Q: The target is an LCCL domain-containing protein from Psathyrellaceae: MALPAHITTKNLSGRFTMNKELTPAEPLDKILGLQGIGWLKRKAIAIGTITLTFKHYKDDGGVEHFDIDNHLTGGIPGSREERPVDGAERKRSDMHFGPQLFYTKRRTPGDKQGLSEFSSKGWTEDTLEDGLIETQIRADTKGAGWRELHTWGIQEINGERRFVRNIDFEGPKKEHIQIVMYFDYLGA

The starting minibinder is: MTKAEIDKALYATMKKLVAIEEKYMNLAEETGSGLDRSRYLAMAQIAANAIQDLIDAIDDLFPGEN

Predicted complex (target, then binder):
Amino acid sequence: MALPAHITTKNLSGRFTMNKELTPAEPLDKILGLQGIGWLKRKAIAIGTITLTFKHYKDDGGVEHFDIDNHLTGGIPGSREERPVDGAERKRSDMHFGPQLFYTKRRTPGDKQGLSEFSSKGWTEDTLEDGLIETQIRADTKGAGWRELHTWGIQEINGERRFVRNIDFEGPKKEHIQIVMYFDYLGA
Amino acid sequence: MTKAEIDKALYATMKKLVAIEEKYMNLAEETGSGLDRSRYLAMAQIAANAIQDLIDAIDDLFPGEN
């Protein structure tokens, strides 16, 4: 389904599914393995379908939230992530990846500090003007040692607006993997 | 038995189980009947549980495998 014009990084509410034709499977599988996911579970994830439901809103105190429900088939339990978009580091525990330290923030226009070329390229003009959503996640388990930088926004792919998530991953032995996850819009 | 042989032996079974799970998830989404929706979700859950049990068993047999 084509991405409606009102879907921007200021309003991402809706349902999205990972496009397996556009998203490279091998680098994603390697990231999951380096994060401790076993090989049969990774096969189930690769065979199944990943669907994200976003609730993107401001609460009564004016704080922006980008909450995510992850739904997976392949016998893989889903998860729910509450993400205040305020740059404050928080702890959470994920049933698949374990304890994590994370923050989520909006990159204001012109704020490129600490972003690689990979994380900063390819965005639509409205994404650059409204700002990227950035999440950094790092493992909070001794010895796990991985981290991810996500940049979320809209790119024009083959002439069409598409929601994407760039992942800039560093593994426990300094493995460096960069992958773009492409998504299809499923509606509200 | 090597990891590759186990992977091959289980891959076709995993594909069948995921297909069953996704079939019934789609039927549950499409139906207007609350009773049928509940039945379809239960059928999807049976397939999901089988996949989960298989993953757990393999993880137990090959701890620390990446």

A: Every structure discussed here, and every gain, loss or lack of change, is a computational estimate rather than a measurement.

Q: What do Leu10Ile and Glu21Leu, in the binder's first helix, do?

A: They are predicted to destabilize the complex greatly. In the starting design, Leu10 rests against target Leu40, while Glu21 meets target Thr73 and hydrogen-bonds to the backbone of Gly74 and Gly75. A leucine side chain cannot form those bonds, which may matter, but the variant has no reliable modelled placement.

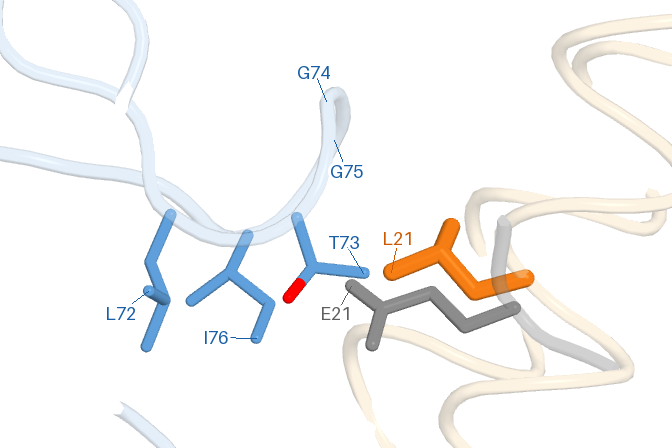
Glu21Leu near target Thr73, Gly74 and Gly75, with the old side chain gray, the new one orange and target residues blue. The close-ups each come from a single predicted structure, whose polar contacts are dashed; the text counts only contacts that most of the models share.

Q: What about Asp7Ala, with Ala48Gly in the second helix?

A: This pair is predicted to impair binding. Ala7 still touches target Trp39 but loses aspartate's salt bridge to target Lys43. Position 48 only grazes target Gly75 either way, though glycine may loosen the helix. Binder Met14, Ile55 and Ile58 also lose contacts.

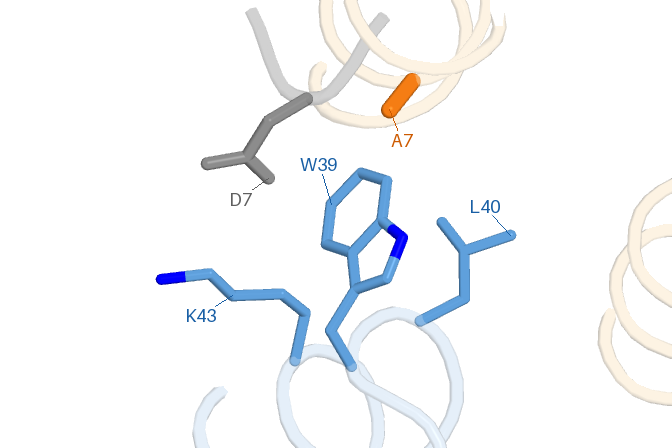
Asp7Ala beside target Trp39, Leu40 and Lys43.

Q: And Glu21Ala with its neighbor Glu22Asp?

A: A large destabilization is predicted, and the binder's position becomes uncertain. Glu22 originally hydrogen-bonds to target Thr49 and Thr73. Shortening it while removing the Glu21 carboxylate plausibly weakens two adjacent polar anchors.

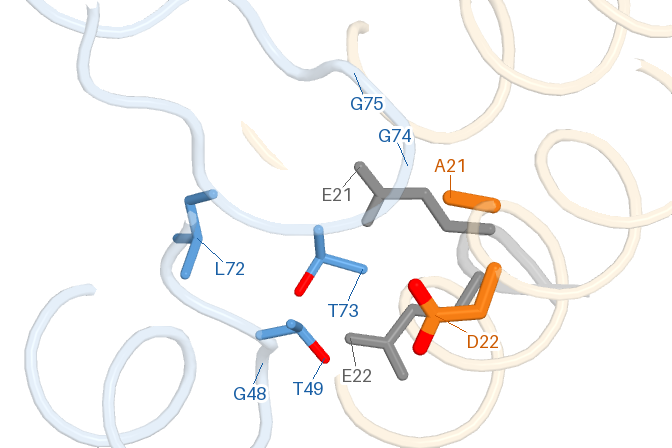
Glu21Ala and Glu22Asp near target Thr49, Thr73, Gly74 and Gly75.

Q: How do Lys3Leu and Leu10Gln, early in the first helix, fare?

A: They are predicted to destabilize the complex. Leu3 gives up lysine's contact with target Trp39, and polar Gln10 scarcely reaches target Leu40, suggesting poorer cover of this hydrophobic patch. The binder's Asp7 salt bridge also disappears.

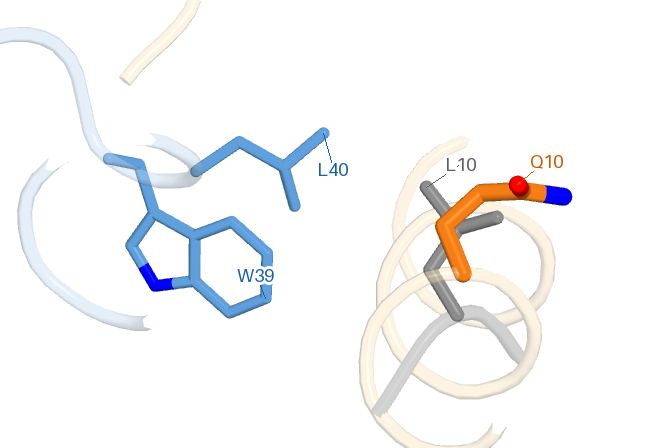
Leu10Gln beside target Trp39 and Leu40.

Q: What happens with Glu21Met and Ile55Leu?

A: Predicted binding is severely impaired. Methionine lacks the carboxylate that bonds to the target's glycine loop, and leucine reshapes a second-helix side chain that lay against target Leu40 and Lys41. Either could contribute, but there is no dependable bound structure to inspect.

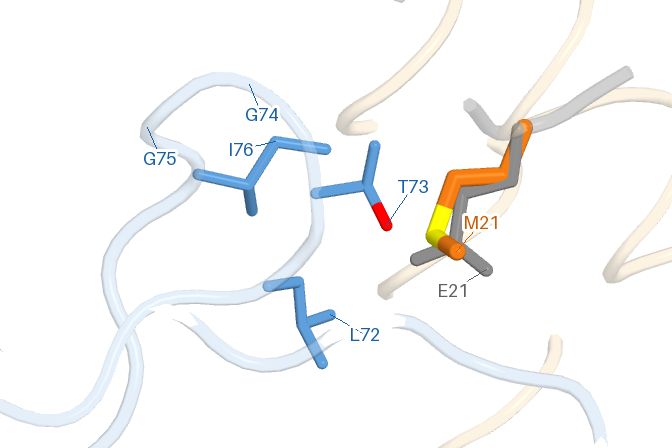
Glu21Met near target Thr73, Gly74 and Gly75.

Q: And Glu22Arg together with Gln52Met?

A: These replacements are predicted to destabilize the complex strongly. Arg22 bonds to the backbone of target Ile47 instead of to Thr49 and Thr73. Met52, in the second helix, trades a backbone hydrogen bond with target Gly75 for packing against Ile76 and Pro77. Losing the hold on both threonines is a possible cause.

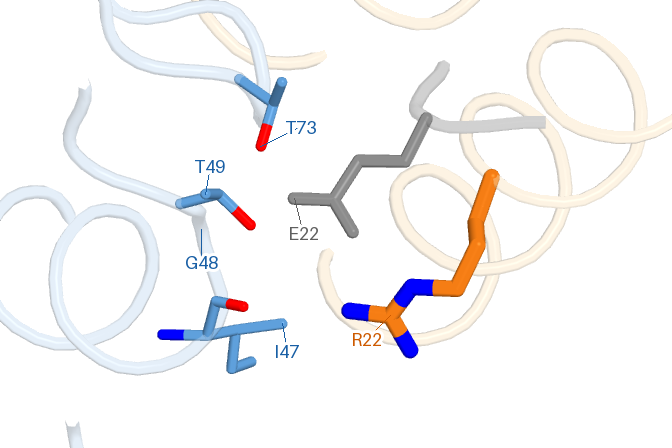
Glu22Arg among target Ile47, Thr49 and Thr73.

Q: What of Glu22Tyr, with Glu65Lys in the binder's tail?

A: Predicted binding is essentially unchanged, so the starting design remains the incumbent. Tyr22 keeps hydrogen bonds to target Thr49 and lies against Gly48 and Thr73, apparently standing in for glutamate. Lys65 packs against target Trp39, which Glu65 only brushed.

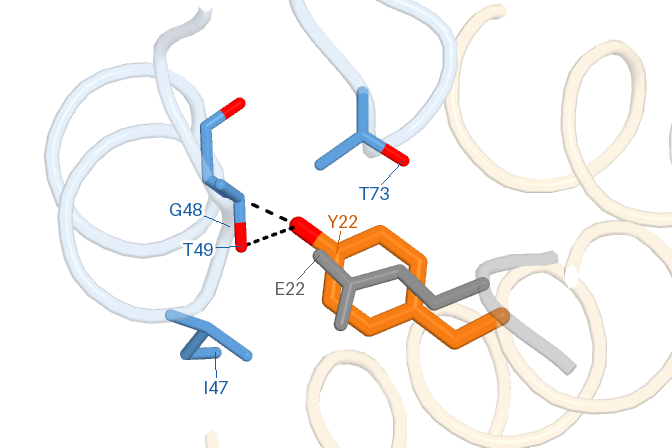
Glu22Tyr among target Gly48, Thr49 and Thr73.

Q: How about Tyr11Phe and Ile58Leu, one in each helix?

A: The complex is predicted to be about as stable, and neither is kept. Phe11 retains target Ile47 and adds Lys43, so the hydroxyl seems dispensable. Leu58 largely withdraws from target Trp39 and Leu40, perhaps offset by new contacts from binder Leu10 and Asp59 to that tryptophan.

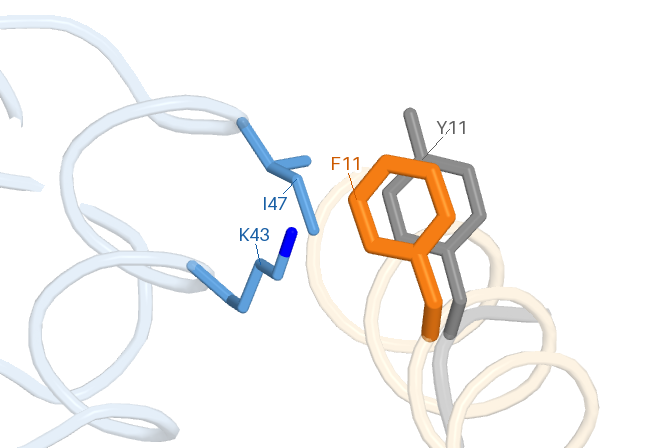
Tyr11Phe beside target Lys43 and Ile47.

Q: What do Gln52Ala and Ile58Trp, both in the second helix, do?

A: They are predicted to improve binding greatly, and this variant becomes the incumbent. Ala52 loses the hydrogen bond to target Gly75. Trp58 meets target Trp39 and Leu40 as isoleucine did, but its broad ring may bury more hydrophobic surface. Binder Tyr11 and Met14 gain contacts, while Lys3 and Leu10 lose packing and Asp7 loses its salt bridge. Neither replacement can be credited alone.

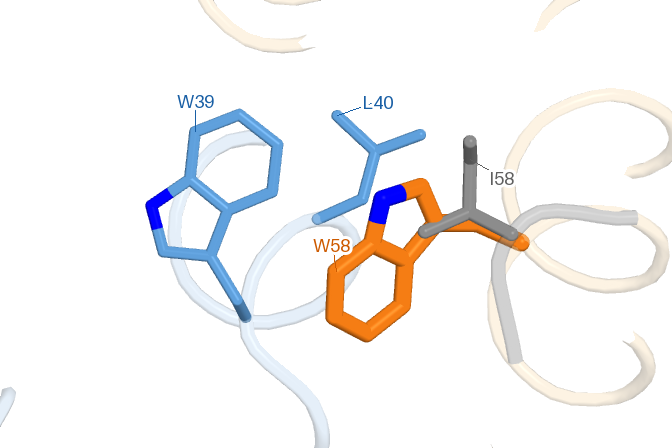
Ile58Trp beside target Trp39 and Leu40.

Q: From that incumbent, what about Met14Phe and Ala48Val?

A: The pair is predicted to impair binding severely, leaving no trustworthy placement. Met14 fits against target Leu40, Ala44 and Ile47, and Ala48 lies near target Gly75. A rigid ring or a branched valine might crowd these sites.

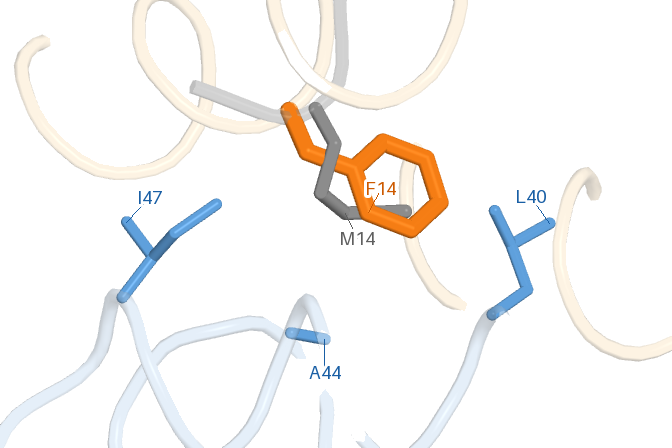
Met14Phe among target Leu40, Ala44 and Ile47.

Q: And Leu10Ser with Met14Leu?

A: This variant is predicted to stabilize the complex, and both replacements carry forward. Leu14 keeps methionine's partners on the target helix and adds Lys43. Ser10, though smaller, sits against target Leu40, which Leu10 had come to touch only lightly. Binder Leu54 also reaches that leucine, and Glu21 gains a backbone bond to target Gly75. Together the replacements may let the binder settle closer.

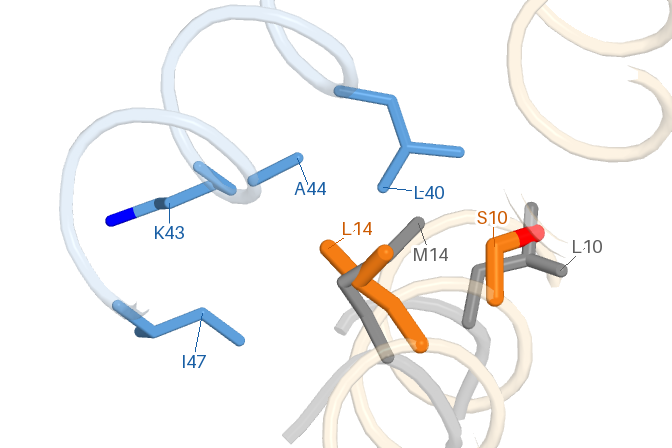
Met14Leu and Leu10Ser near target Leu40, Lys43, Ala44 and Ile47.

Q: What follows from Glu22Asp and Trp58Tyr?

A: Binding is predicted to be impaired. Asp22, one carbon shorter, loses the hydrogen bonds to target Thr49 and Thr73, which suggests that charge without reach is insufficient. Tyr58 still contacts target Trp39 and Leu40, though with a smaller ring.

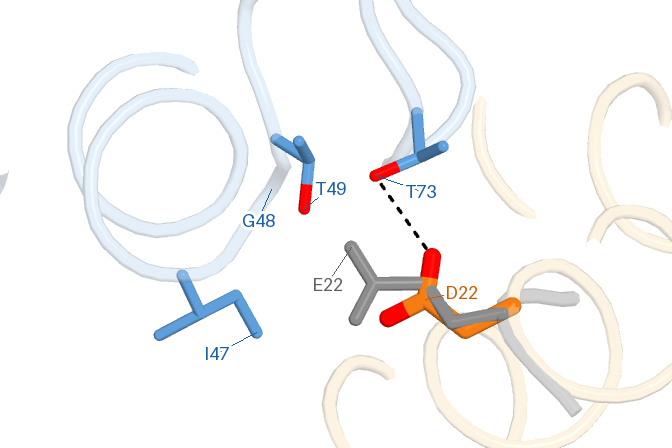
Glu22Asp near target Thr49 and Thr73.

Q: How does Glu22His fare with Asn66Pro at the binder's end?

A: The predicted effect is neutral, so the incumbent stays. His22 loses the bonds to target Thr49 but keeps one to Thr73 and lies against Gly48. New packing from binder Met25 and Ala52 may compensate for this and for Glu21 losing its bond to target Gly75. Position 66 remains peripheral.

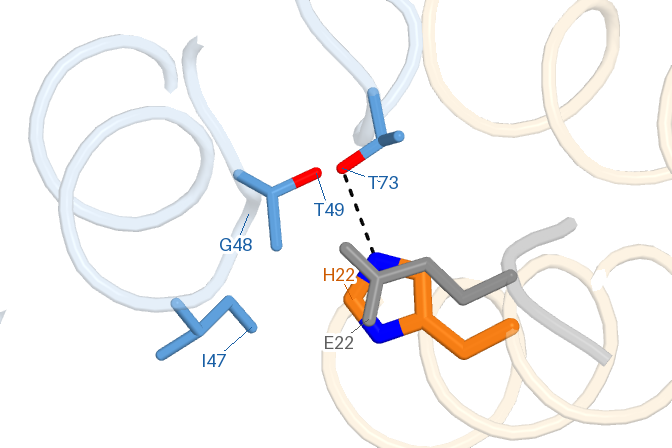
Glu22His among target Gly48, Thr49 and Thr73.

Q: What about Glu21Tyr and Glu65Asp?

A: They are predicted to destabilize the complex. Tyr21 covers target Thr73, Gly74 and Gly75 without glutamate's backbone hydrogen bonds, and binder Glu22 loses its bonds to target Thr49. Position 65 hardly engages the target either way, so the disrupted polar network is the likelier explanation.

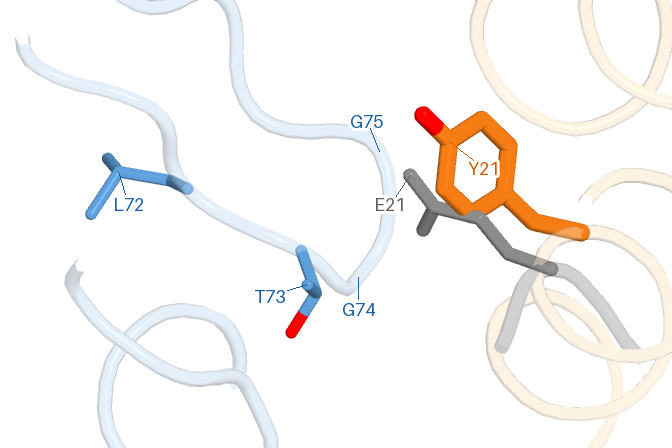
Glu21Tyr beside target Thr73, Gly74 and Gly75.

Q: And Tyr11Leu with Gly34Ser?

A: Little changes in predicted binding, and the incumbent stands. Leu11 keeps target Lys43 and exchanges Ile47 for Trp39, while binder Leu14 also loses that isoleucine. Position 34, in the second helix, makes no lasting target contact as either residue.

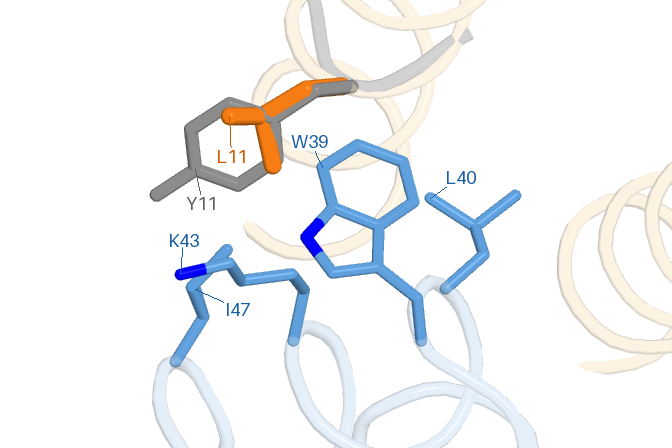
Tyr11Leu among target Trp39, Lys43 and Ile47.

Q: What do Ser10Ile and Ile55Val do?

A: They are predicted to impair binding sharply. The contacts do not explain it: Ile10 still meets target Leu40, Val55 retains target Leu40 and Lys41, and binder Val18 even gains a contact with target Gly74.

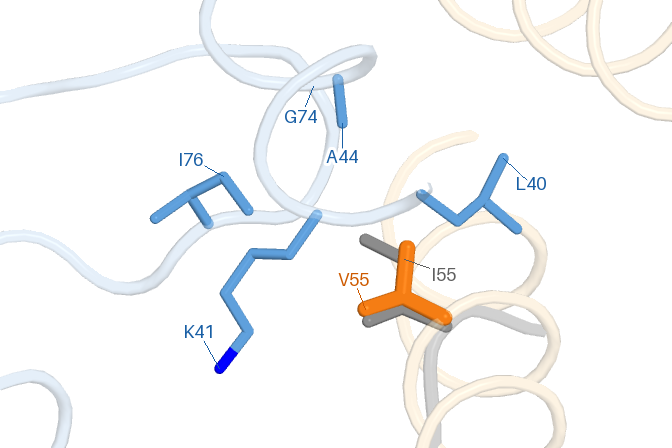
Ile55Val near target Leu40 and Lys41.

Q: Which design ranks highest overall?

A: The variant carrying Leu10Ser, Met14Leu, Gln52Ala and Ile58Trp, which is predicted to bind far better than the start: MTKAEIDKASYATLKKLVAIEEKYMNLAEETGSGLDRSRYLAMAQIAANAIADLIDAWDDLFPGEN

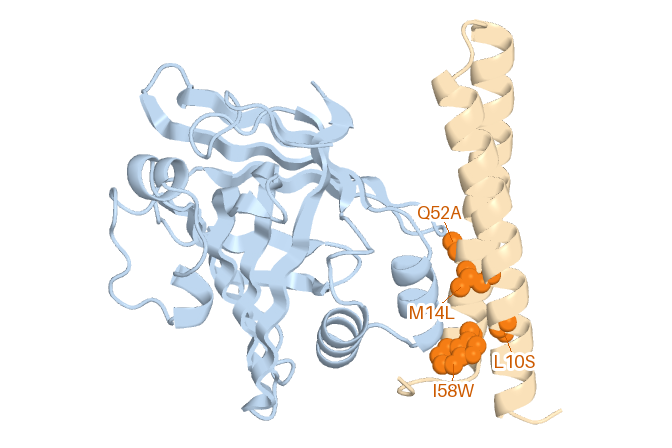
The final complex, with the target pale blue, the binder pale orange and side chains that differ from the start as orange spheres.

Q: What does this target want from a binder?

A: The predictions favor hydrophobic cover for the target helix from Trp39 to Ile47. On the binder, that means tryptophan at 58, leucine at 14, isoleucine at 55 and an aromatic residue or leucine at 11, alongside small residues at 10 and 52.

At the target's loops, they favor binder Glu21 for bonding to the exposed backbone of Gly74 and Gly75. Position 22 appears to need a side chain that can hydrogen-bond to target Thr49 or Thr73, as glutamate, tyrosine and histidine do. The binder's Asp7 salt bridge and Gln52 hydrogen bond seem expendable.

The predictions disfavor replacing Glu21, and placing aspartate or arginine at 22, isoleucine or glutamine at 10, or phenylalanine at 14 with valine at 48. Because the replacements come in pairs, each single-position preference remains an inference.